# Changing a minibinder against an ASCH domain-containing protein

Target, an ASCH domain-containing protein: MQHTLELYDVPFYSIKSGRKTIEVRLNDQKMRSIQPNDILTFVYQKETIITTVVELLPYDSFLDLYQTIPFVEMDCENWTMHEMLAATYKFYTKSEEEKWGAVAIRITTAL

Starting minibinder: SKREEKLNKTFFVSFKVLKSGGRGEPDIELLRKKLKENGIEPPEEFFEKAKKAFEKAKKSKNFKQDLEGEVFLVALDFVEEEARKNQ

Predicted starting complex, target first:
């Protein structure tokens, strides 16, 4: 199965460089349709990166996720917890988090 | 924004006070005093949540980082609830 996710420039180039191996999302219906070994293509403007899904790690909340997965795996080694949470809640509401939870998607460059 | 400024101030004051005592007892009265000095007078629910956040972080392997996350969420809940009541 193939899936496509859009990214902003910074996380896109973090994945392209190989520094970012974990993508964090609300664990909504689209994310819940993704399975290990699926193709996950990231898009920024006209550029794409083809990856393979290694694993999906669901959590009840983004705080639980960030307390478990080292920030370096998201290319955020120098970030503090409150910076990470503040950035996260710019994209998602507490109600959405309560309904769906969060997911860490481990990716690798295709093949 | 005015909401972002209040969130940041509430979080930083609260985190500084609560981490200062280590894994002992949370100094809720000092917290109330320091927030008031900064123009912030949250309802008692806030202080109940702050105490619960402290007790949860106290049990963790990474007290400071987990306290930071828990206190941020308490501050966020306060600011969002206050914004909702002012609509």
């Amino acid at each position: 199965m193939q899936h496509t996710l859009e990214l902003y420039d910074v996380p896109f180039y973090s994945i392209k460089s190989g520094r970012k191996t974990i993508e964090v999302r609300l664990n909504d219906q689209k994310m819940r349709s993704i399975q290990p070994n699926d193709i996950l293509t990231f898009v920024y403007q006209k550029e794409t990166i083809i990856t393979t899904v290694v694993e999906l790690l669901p959590y009840d909340s983004f705080l639980d996720l960030y307390q478990t997965i080292p920030f370096v795996e998201m290319d955020c080694e120098n970030w503090t917890m409150h910076e990470m949470l503040a950035a996260t809640y710019k994209f998602y509401t507490k109600s959405e988090e309560e309904k769906w939870g969060a997911v860490a998607i481990r990716i690798t460059t295709a093949l | 924004s005015k909401r972002e400024e209040k969130l940041n101030k509430t979080f930083f004051v609260s985190f500084k006070v609560l981490k200062s005592g280590g894994r002992g007892e949370p100094d809720i009265e000092l917290l109330r005093k320091k927030l008031k000095e900064n123009g912030i007078e949250p309802p008692e629910e806030f202080f109940e949540k702050a105490k619960k956040a402290f007790e949860k972080a106290k049990k963790s392997k990474n007290f400071k980082q987990d306290l930071e996350g828990e206190v941020f969420l308490v501050a966020l809940d306060f600011v969002e609830e206050e914004a909702r009541k002012n609509q």

Every structure and binding outcome here is a computational prediction, not a measurement.

## 1. L73Y

Problem. In the parent sequence (the best design so far), L73 on binder helix 4 rests against target L63 and Y89. Does binding survive L73Y intact?

Solution. No, it is predicted to weaken. Tyrosine keeps both contacts, reaches target L85, and hydrogen-bonds to Y89, E97 and the L63 backbone. Despite further gains elsewhere, binder E68 loses a hydrogen bond to target H82, and binder E70 leaves target L63. The larger ring may shift the helix unfavorably.

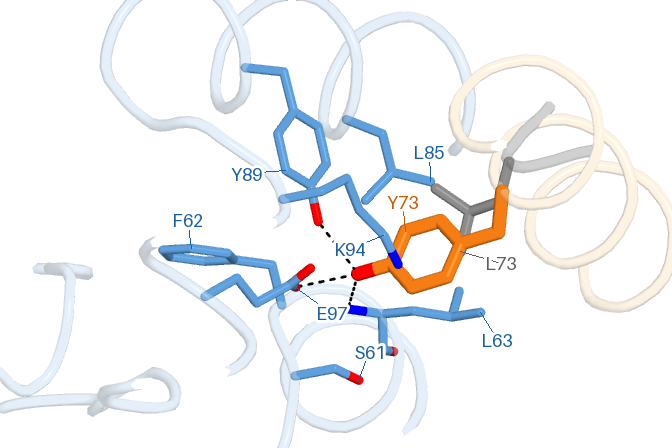
L73Y near target L63, Y89 and E97, with the old side chain gray, the new one orange and target residues blue. Here and below, any dashes link polar atoms that lie close in one sampled model; the text goes by what most predictions agree on, which may be fewer bonds.

## 2. G69F

Problem. Binder G69, on helix 4, grazes target L63, M81 and L85. Does G69F damage the interface?

Solution. Yes, predicted binding suffers badly. The mutant cannot be placed reliably on the target. Glycine probably lets the helix approach closely, leaving no room for a ring.

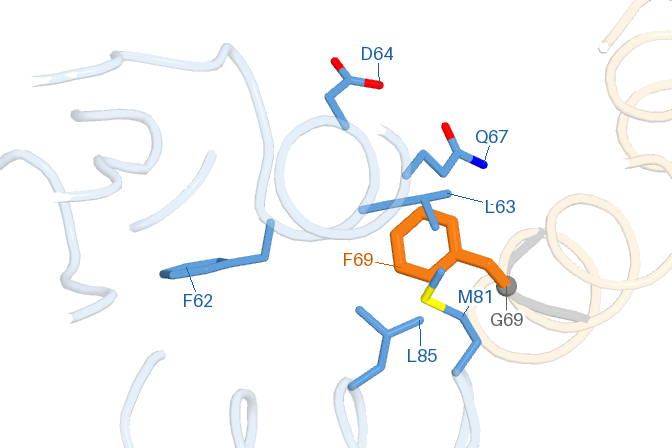
G69F laid onto the parent's pose, near target L63, M81 and L85.

## 3. F12V

Problem. Binder F12, on helix 1, leans on target H82. Is the F12V mutant a tighter or a looser binder than the parent sequence?

Solution. Looser, as modelled. Valine makes no lasting contact with the target, presumably because it is too short to reach the histidine.

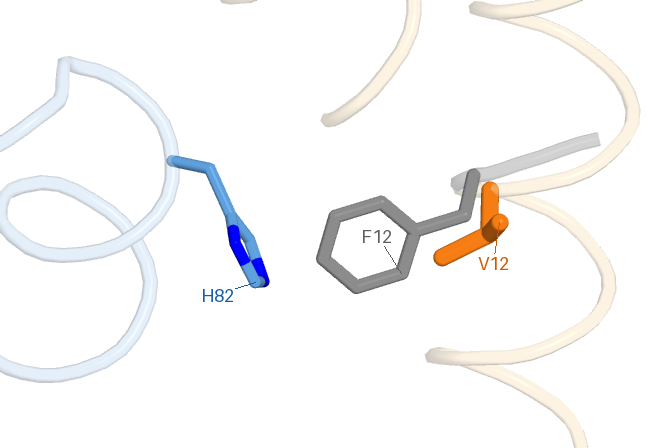
F12V beside target H82.

## 4. E80S

Problem. Binder E80, on helix 4, only brushes target K94. Is the effect of E80S on affinity positive, negative or null?

Solution. Strongly negative in the prediction, with no dependable bound arrangement. So faint a contact does not explain the loss, though serine's shortness or weak preference for helices may contribute.

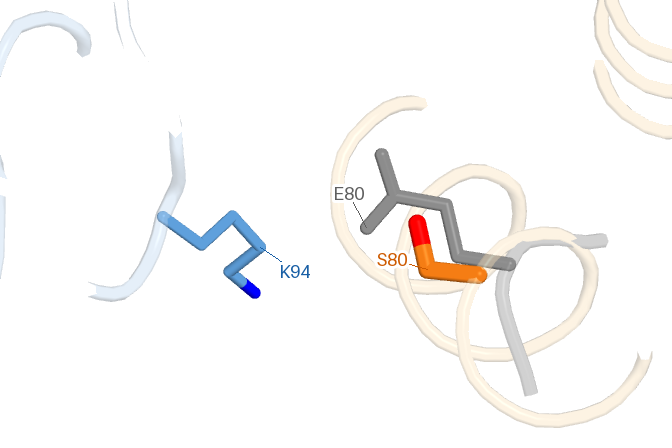
E80S beside target K94.

## 5. F11L

Problem. Binder F11, on helix 1, lies against target H82. What's the binding verdict on F11L?

Solution. Unfavorable: weaker predicted binding. Leucine still touches target H82, but binder F12 loses that contact and binder E68 loses its bond to the H82 backbone. New contacts, including a salt bridge from binder K56 to target D64, do not compensate. The aromatic ring may organize its neighbors around the histidine.

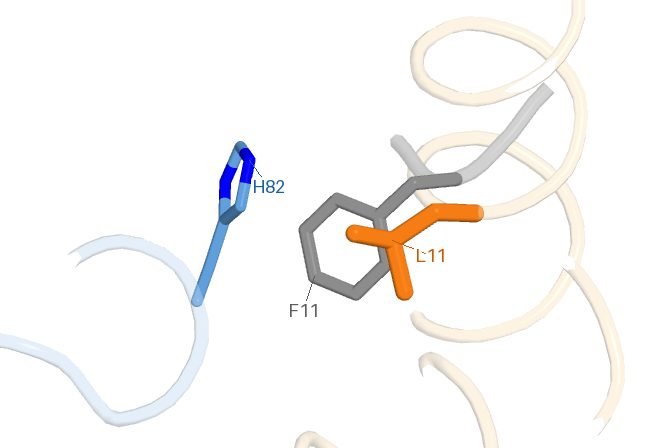
F11L beside target H82.

## 6. E68Q

Problem. Binder E68, on helix 4, touches target M81 and H82 and hydrogen-bonds to the histidine's backbone and side chain. Does binding survive E68Q intact?

Solution. No, it is predicted to weaken sharply, and no convincing complex emerges. Glutamine has nearly glutamate's shape but is neutral, which suggests that this site needs a charged hydrogen-bond acceptor.

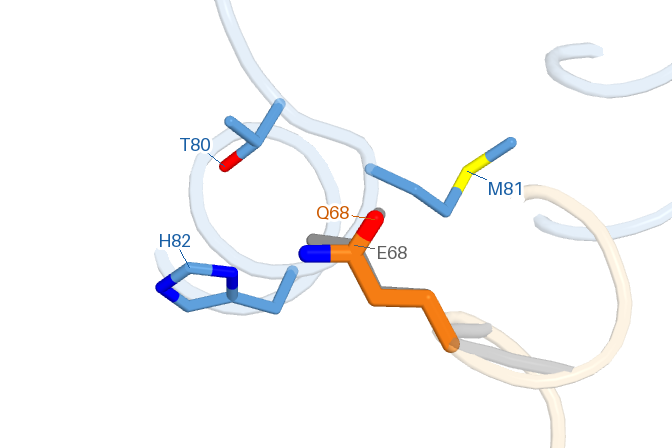
E68Q laid onto the parent's pose, near target T80, M81 and H82.

## 7. F72Y

Problem. Binder F72, on helix 4, sits against target H82, L85 and A86. Does F72Y damage the interface?

Solution. No, it is expected to benefit binding, and F72Y enters the parent sequence. Tyrosine touches the same residues, so the contacts do not explain the gain. Its hydroxyl may suit a partly exposed spot while the ring preserves the packing.

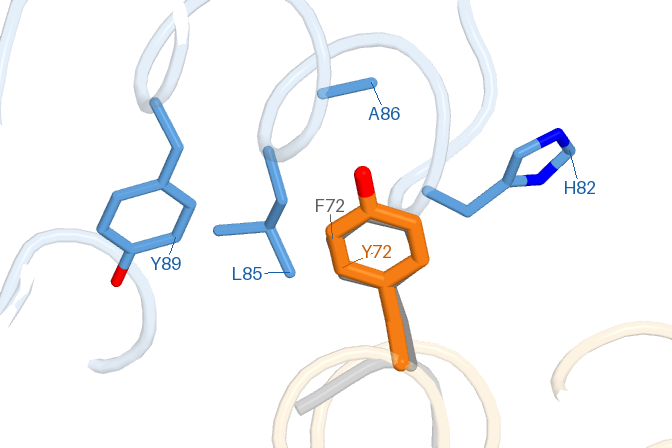
F72Y near target H82, L85 and A86.

## 8. F11L

Problem. With Y72 in the binder, its F11 still contacts target H82. Is the F11L mutant tighter or looser than this parent sequence?

Solution. Far looser, by prediction, and its position on the target is uncertain. Leucine has now fallen short in both backgrounds, supporting the idea that the histidine favors a flat aromatic partner here.

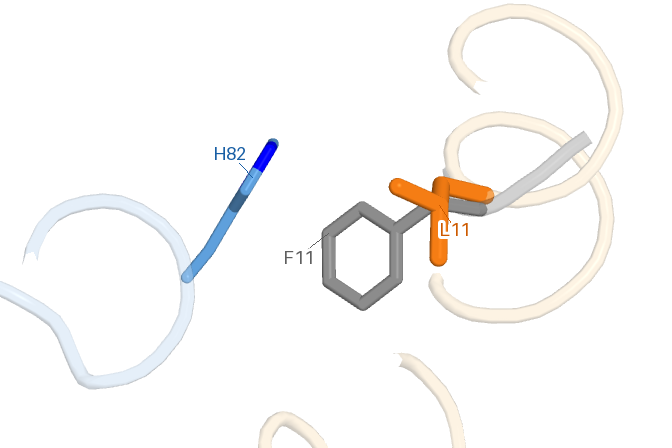
F11L next to target H82.

## 9. E68M

Problem. Binder E68 contacts target M81 and hydrogen-bonds to target H82. Is the effect of E68M on affinity positive, negative or null?

Solution. The computed effect is strongly negative, with no reliable binding mode. Methionine offers similar reach but cannot reproduce the carboxylate's hydrogen bonds, so packing alone seems insufficient.

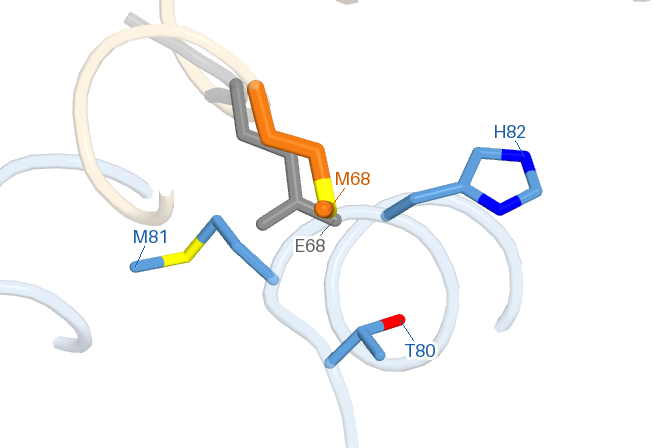
E68M near target T80, M81 and H82.

## 10. E68Q

Problem. Binder E68 hydrogen-bonds to target H82, which binder Y72 also touches. What's the binding verdict on E68Q in this background?

Solution. Unfavorable: much weaker predicted binding, again without a trustworthy complex. The gain from tyrosine apparently cannot make up for trading the carboxylate for an amide.

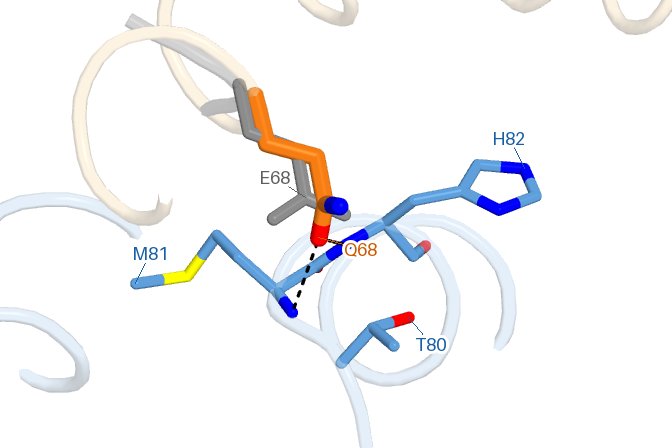
E68Q near target T80, M81 and H82.

## 11. L73E

Problem. Binder L73 nestles against target L63 and Y89. Does binding survive L73E intact?

Solution. No, modelled binding falls steeply, and the mutant finds no clear placement. Pressing a charge into this largely nonpolar patch probably strips it of water with little in return.

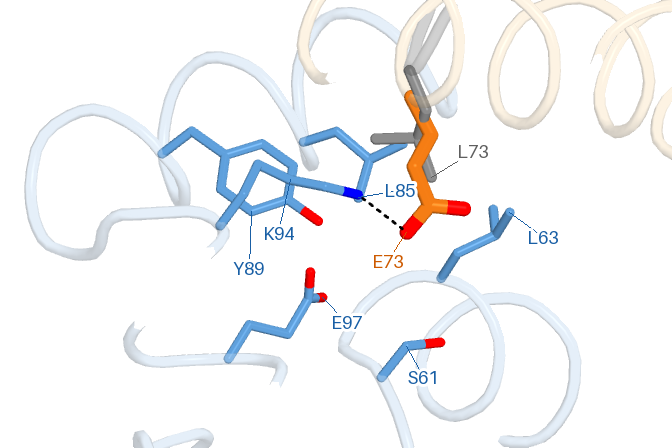
L73E near target L63, L85 and Y89.

## 12. Y72V

Problem. Binder Y72 covers target H82, L85 and A86. Does Y72V damage the interface?

Solution. Yes, binding is predicted to suffer greatly, leaving the new contacts uncertain. Valine is probably too small to span a surface that either aromatic residue covers, and its branched shape is less suited to a helix.

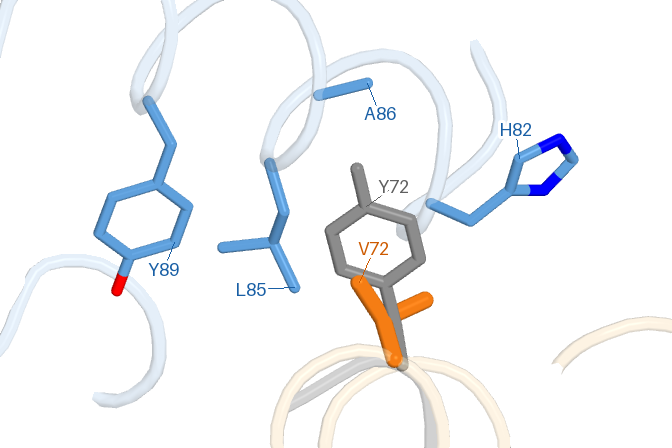
Y72V laid onto the parent's pose, near target H82, L85 and A86.

## 13. E70L

Problem. Binder E70, on helix 4, rests on target L63. Is the E70L mutant a tighter or a looser binder than the parent sequence?

Solution. Tighter, as modelled, so E70L is carried forward with F72Y. Leucine keeps the contact with target L63, and binder L73 now also reaches target L85. A nonpolar side chain likely suits the target's leucine better than a charged one, extending the hydrophobic patch.

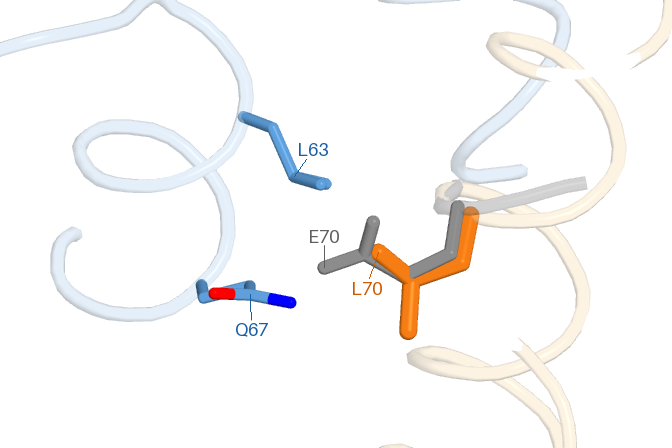
E70L near target L63 and Q67.

## 14. L73P

Problem. Binder L73 now touches target L63, L85 and Y89. Is the effect of L73P on affinity positive, negative or null?

Solution. Negative, by a large predicted margin, with no well-defined complex. Proline lacks the backbone hydrogen that a helix uses for bonding, so it likely distorts helix 4 as well as removing leucine's packing.

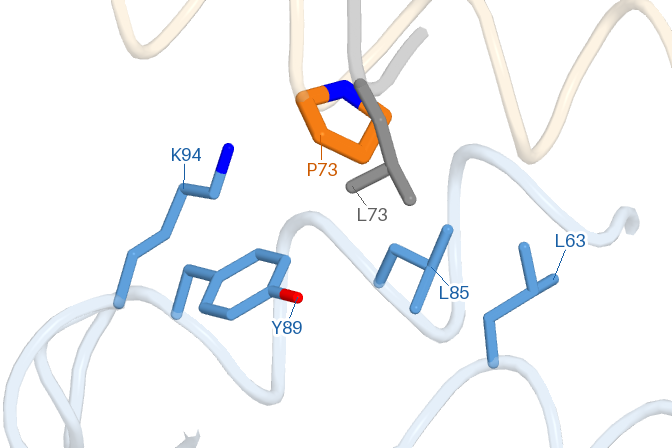
L73P near target L63, L85 and Y89.

## 15. E68D

Problem. In the current parent sequence, binder E68 touches target M81 and H82 and hydrogen-bonds to T80 and to the H82 side chain and backbone. What's the binding verdict on E68D?

Solution. Favorable: stronger predicted binding, and E68D joins the parent sequence. Aspartate gives up the bond to target T80 and the packing against M81, but keeps the H82 interactions and adds a bond to the M81 backbone. The shorter side chain may position the charge better at the start of this target helix, where backbone NH groups typically lack partners.

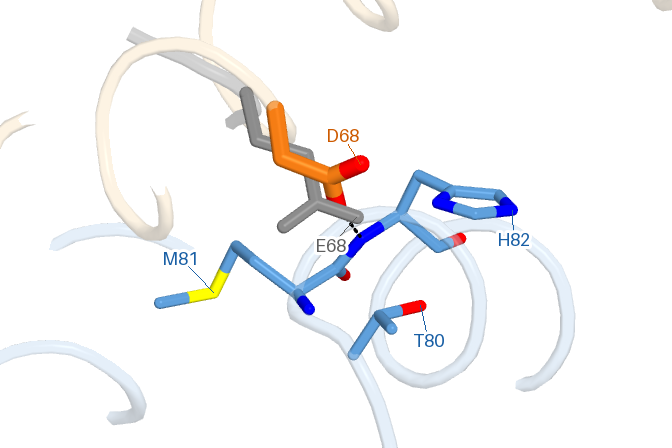
E68D near target T80, M81 and H82.

## 16. D66Y

Problem. Binder D66, on helix 4, hydrogen-bonds to target Q67. Does binding survive D66Y intact?

Solution. No, it is expected to weaken. Tyrosine lies against target L63 and Q67, and binder D68 gains packing with target M81, but the hydrogen bond to Q67 disappears. That polar link may be worth more than the added surface.

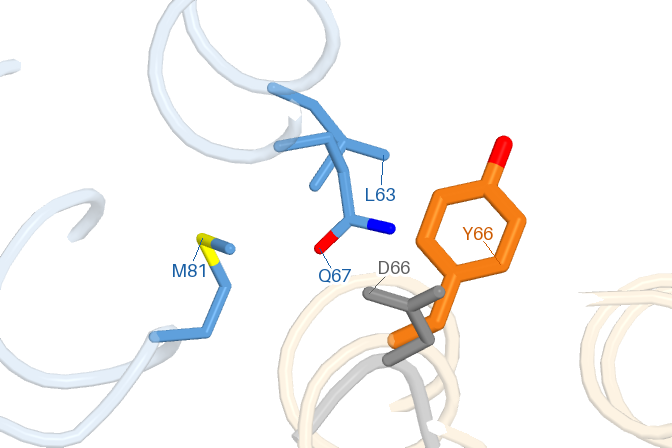
D66Y near target L63, Q67 and M81.

## 17. G69V

Problem. Binder G69 lightly touches target M81, H82 and L85. Does G69V damage the interface?

Solution. Yes, predicted binding suffers severely. Valine meets target M81, and binder E80 gains contacts with target T93 and K94. However, binder Q65 leaves M81, and binder D66 and D68 lose their bonds to target Q67 and the M81 backbone, respectively. Even this modest side chain appears to wedge the helix out of position.

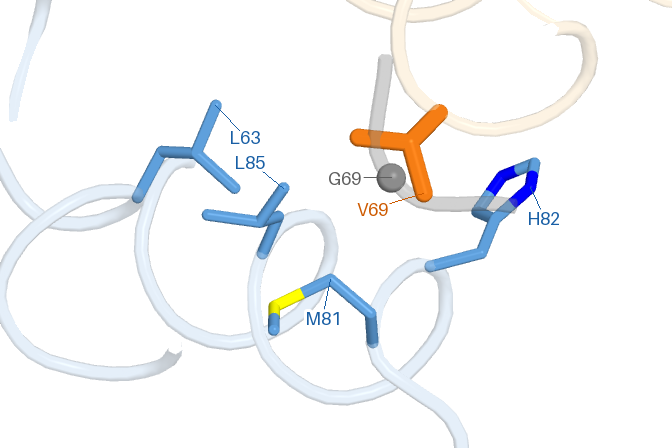
G69V near target M81, H82 and L85.

## 18. E80Q

Problem. Binder E80 makes only glancing contact with target K94. Is the E80Q mutant tighter or looser than the parent sequence?

Solution. Neither; predicted affinity is about the same, and the change is not kept. Glutamine still brushes target K94, although binder L76 loses its contact there. Set beside E80S, this suggests that length or helix preference matters more than charge at this position.

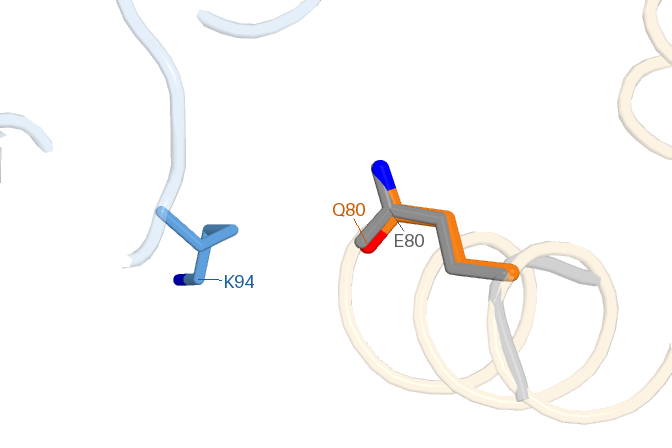
E80Q beside target K94.

## The final design and what the target wants

The best design carries E68D/E70L/F72Y: SKREEKLNKTFFVSFKVLKSGGRGEPDIELLRKKLKENGIEPPEEFFEKAKKAFEKAKKSKNFKQDLDGLVYLVALDFVEEEARKNQ

It is predicted to bind far better than the starting design, with a confidently modelled interface.

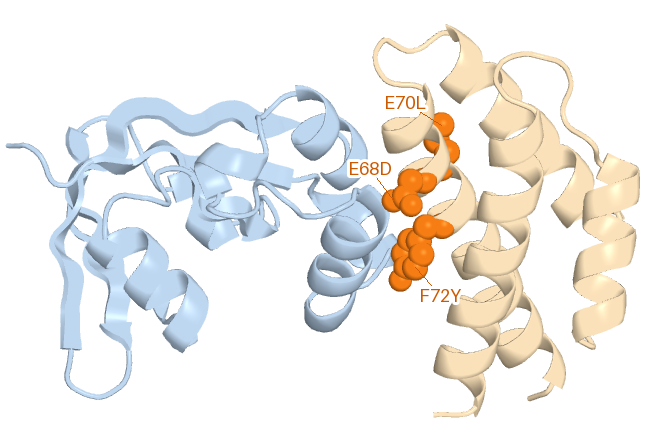
The final complex, with the target pale blue, the binder pale orange and the E68D/E70L/F72Y side chains as orange spheres.

The predictions favor an interface carried by binder helix 4, with support from helix 1. Around target H82, they favor a carboxylate at binder position 68, aspartate over glutamate, and aromatic rings nearby: phenylalanine at 11 and 12, and tyrosine over phenylalanine at 72. For the patch formed by target L63, L85 and Y89, they favor leucine at binder positions 70 and 73. They also favor keeping glycine at 69, the hydrogen-bonding aspartate at 66, and glutamate or glutamine at 80. Binder Q65 and L76 contact the target too, but were not varied.

The predictions argue against neutral residues at 68, added bulk at 69, smaller aliphatic side chains in place of the rings, and serine at 80. They also disfavor glutamate or proline at 73, and tyrosine at 66 or 73, where new contacts come at the expense of existing hydrogen bonds.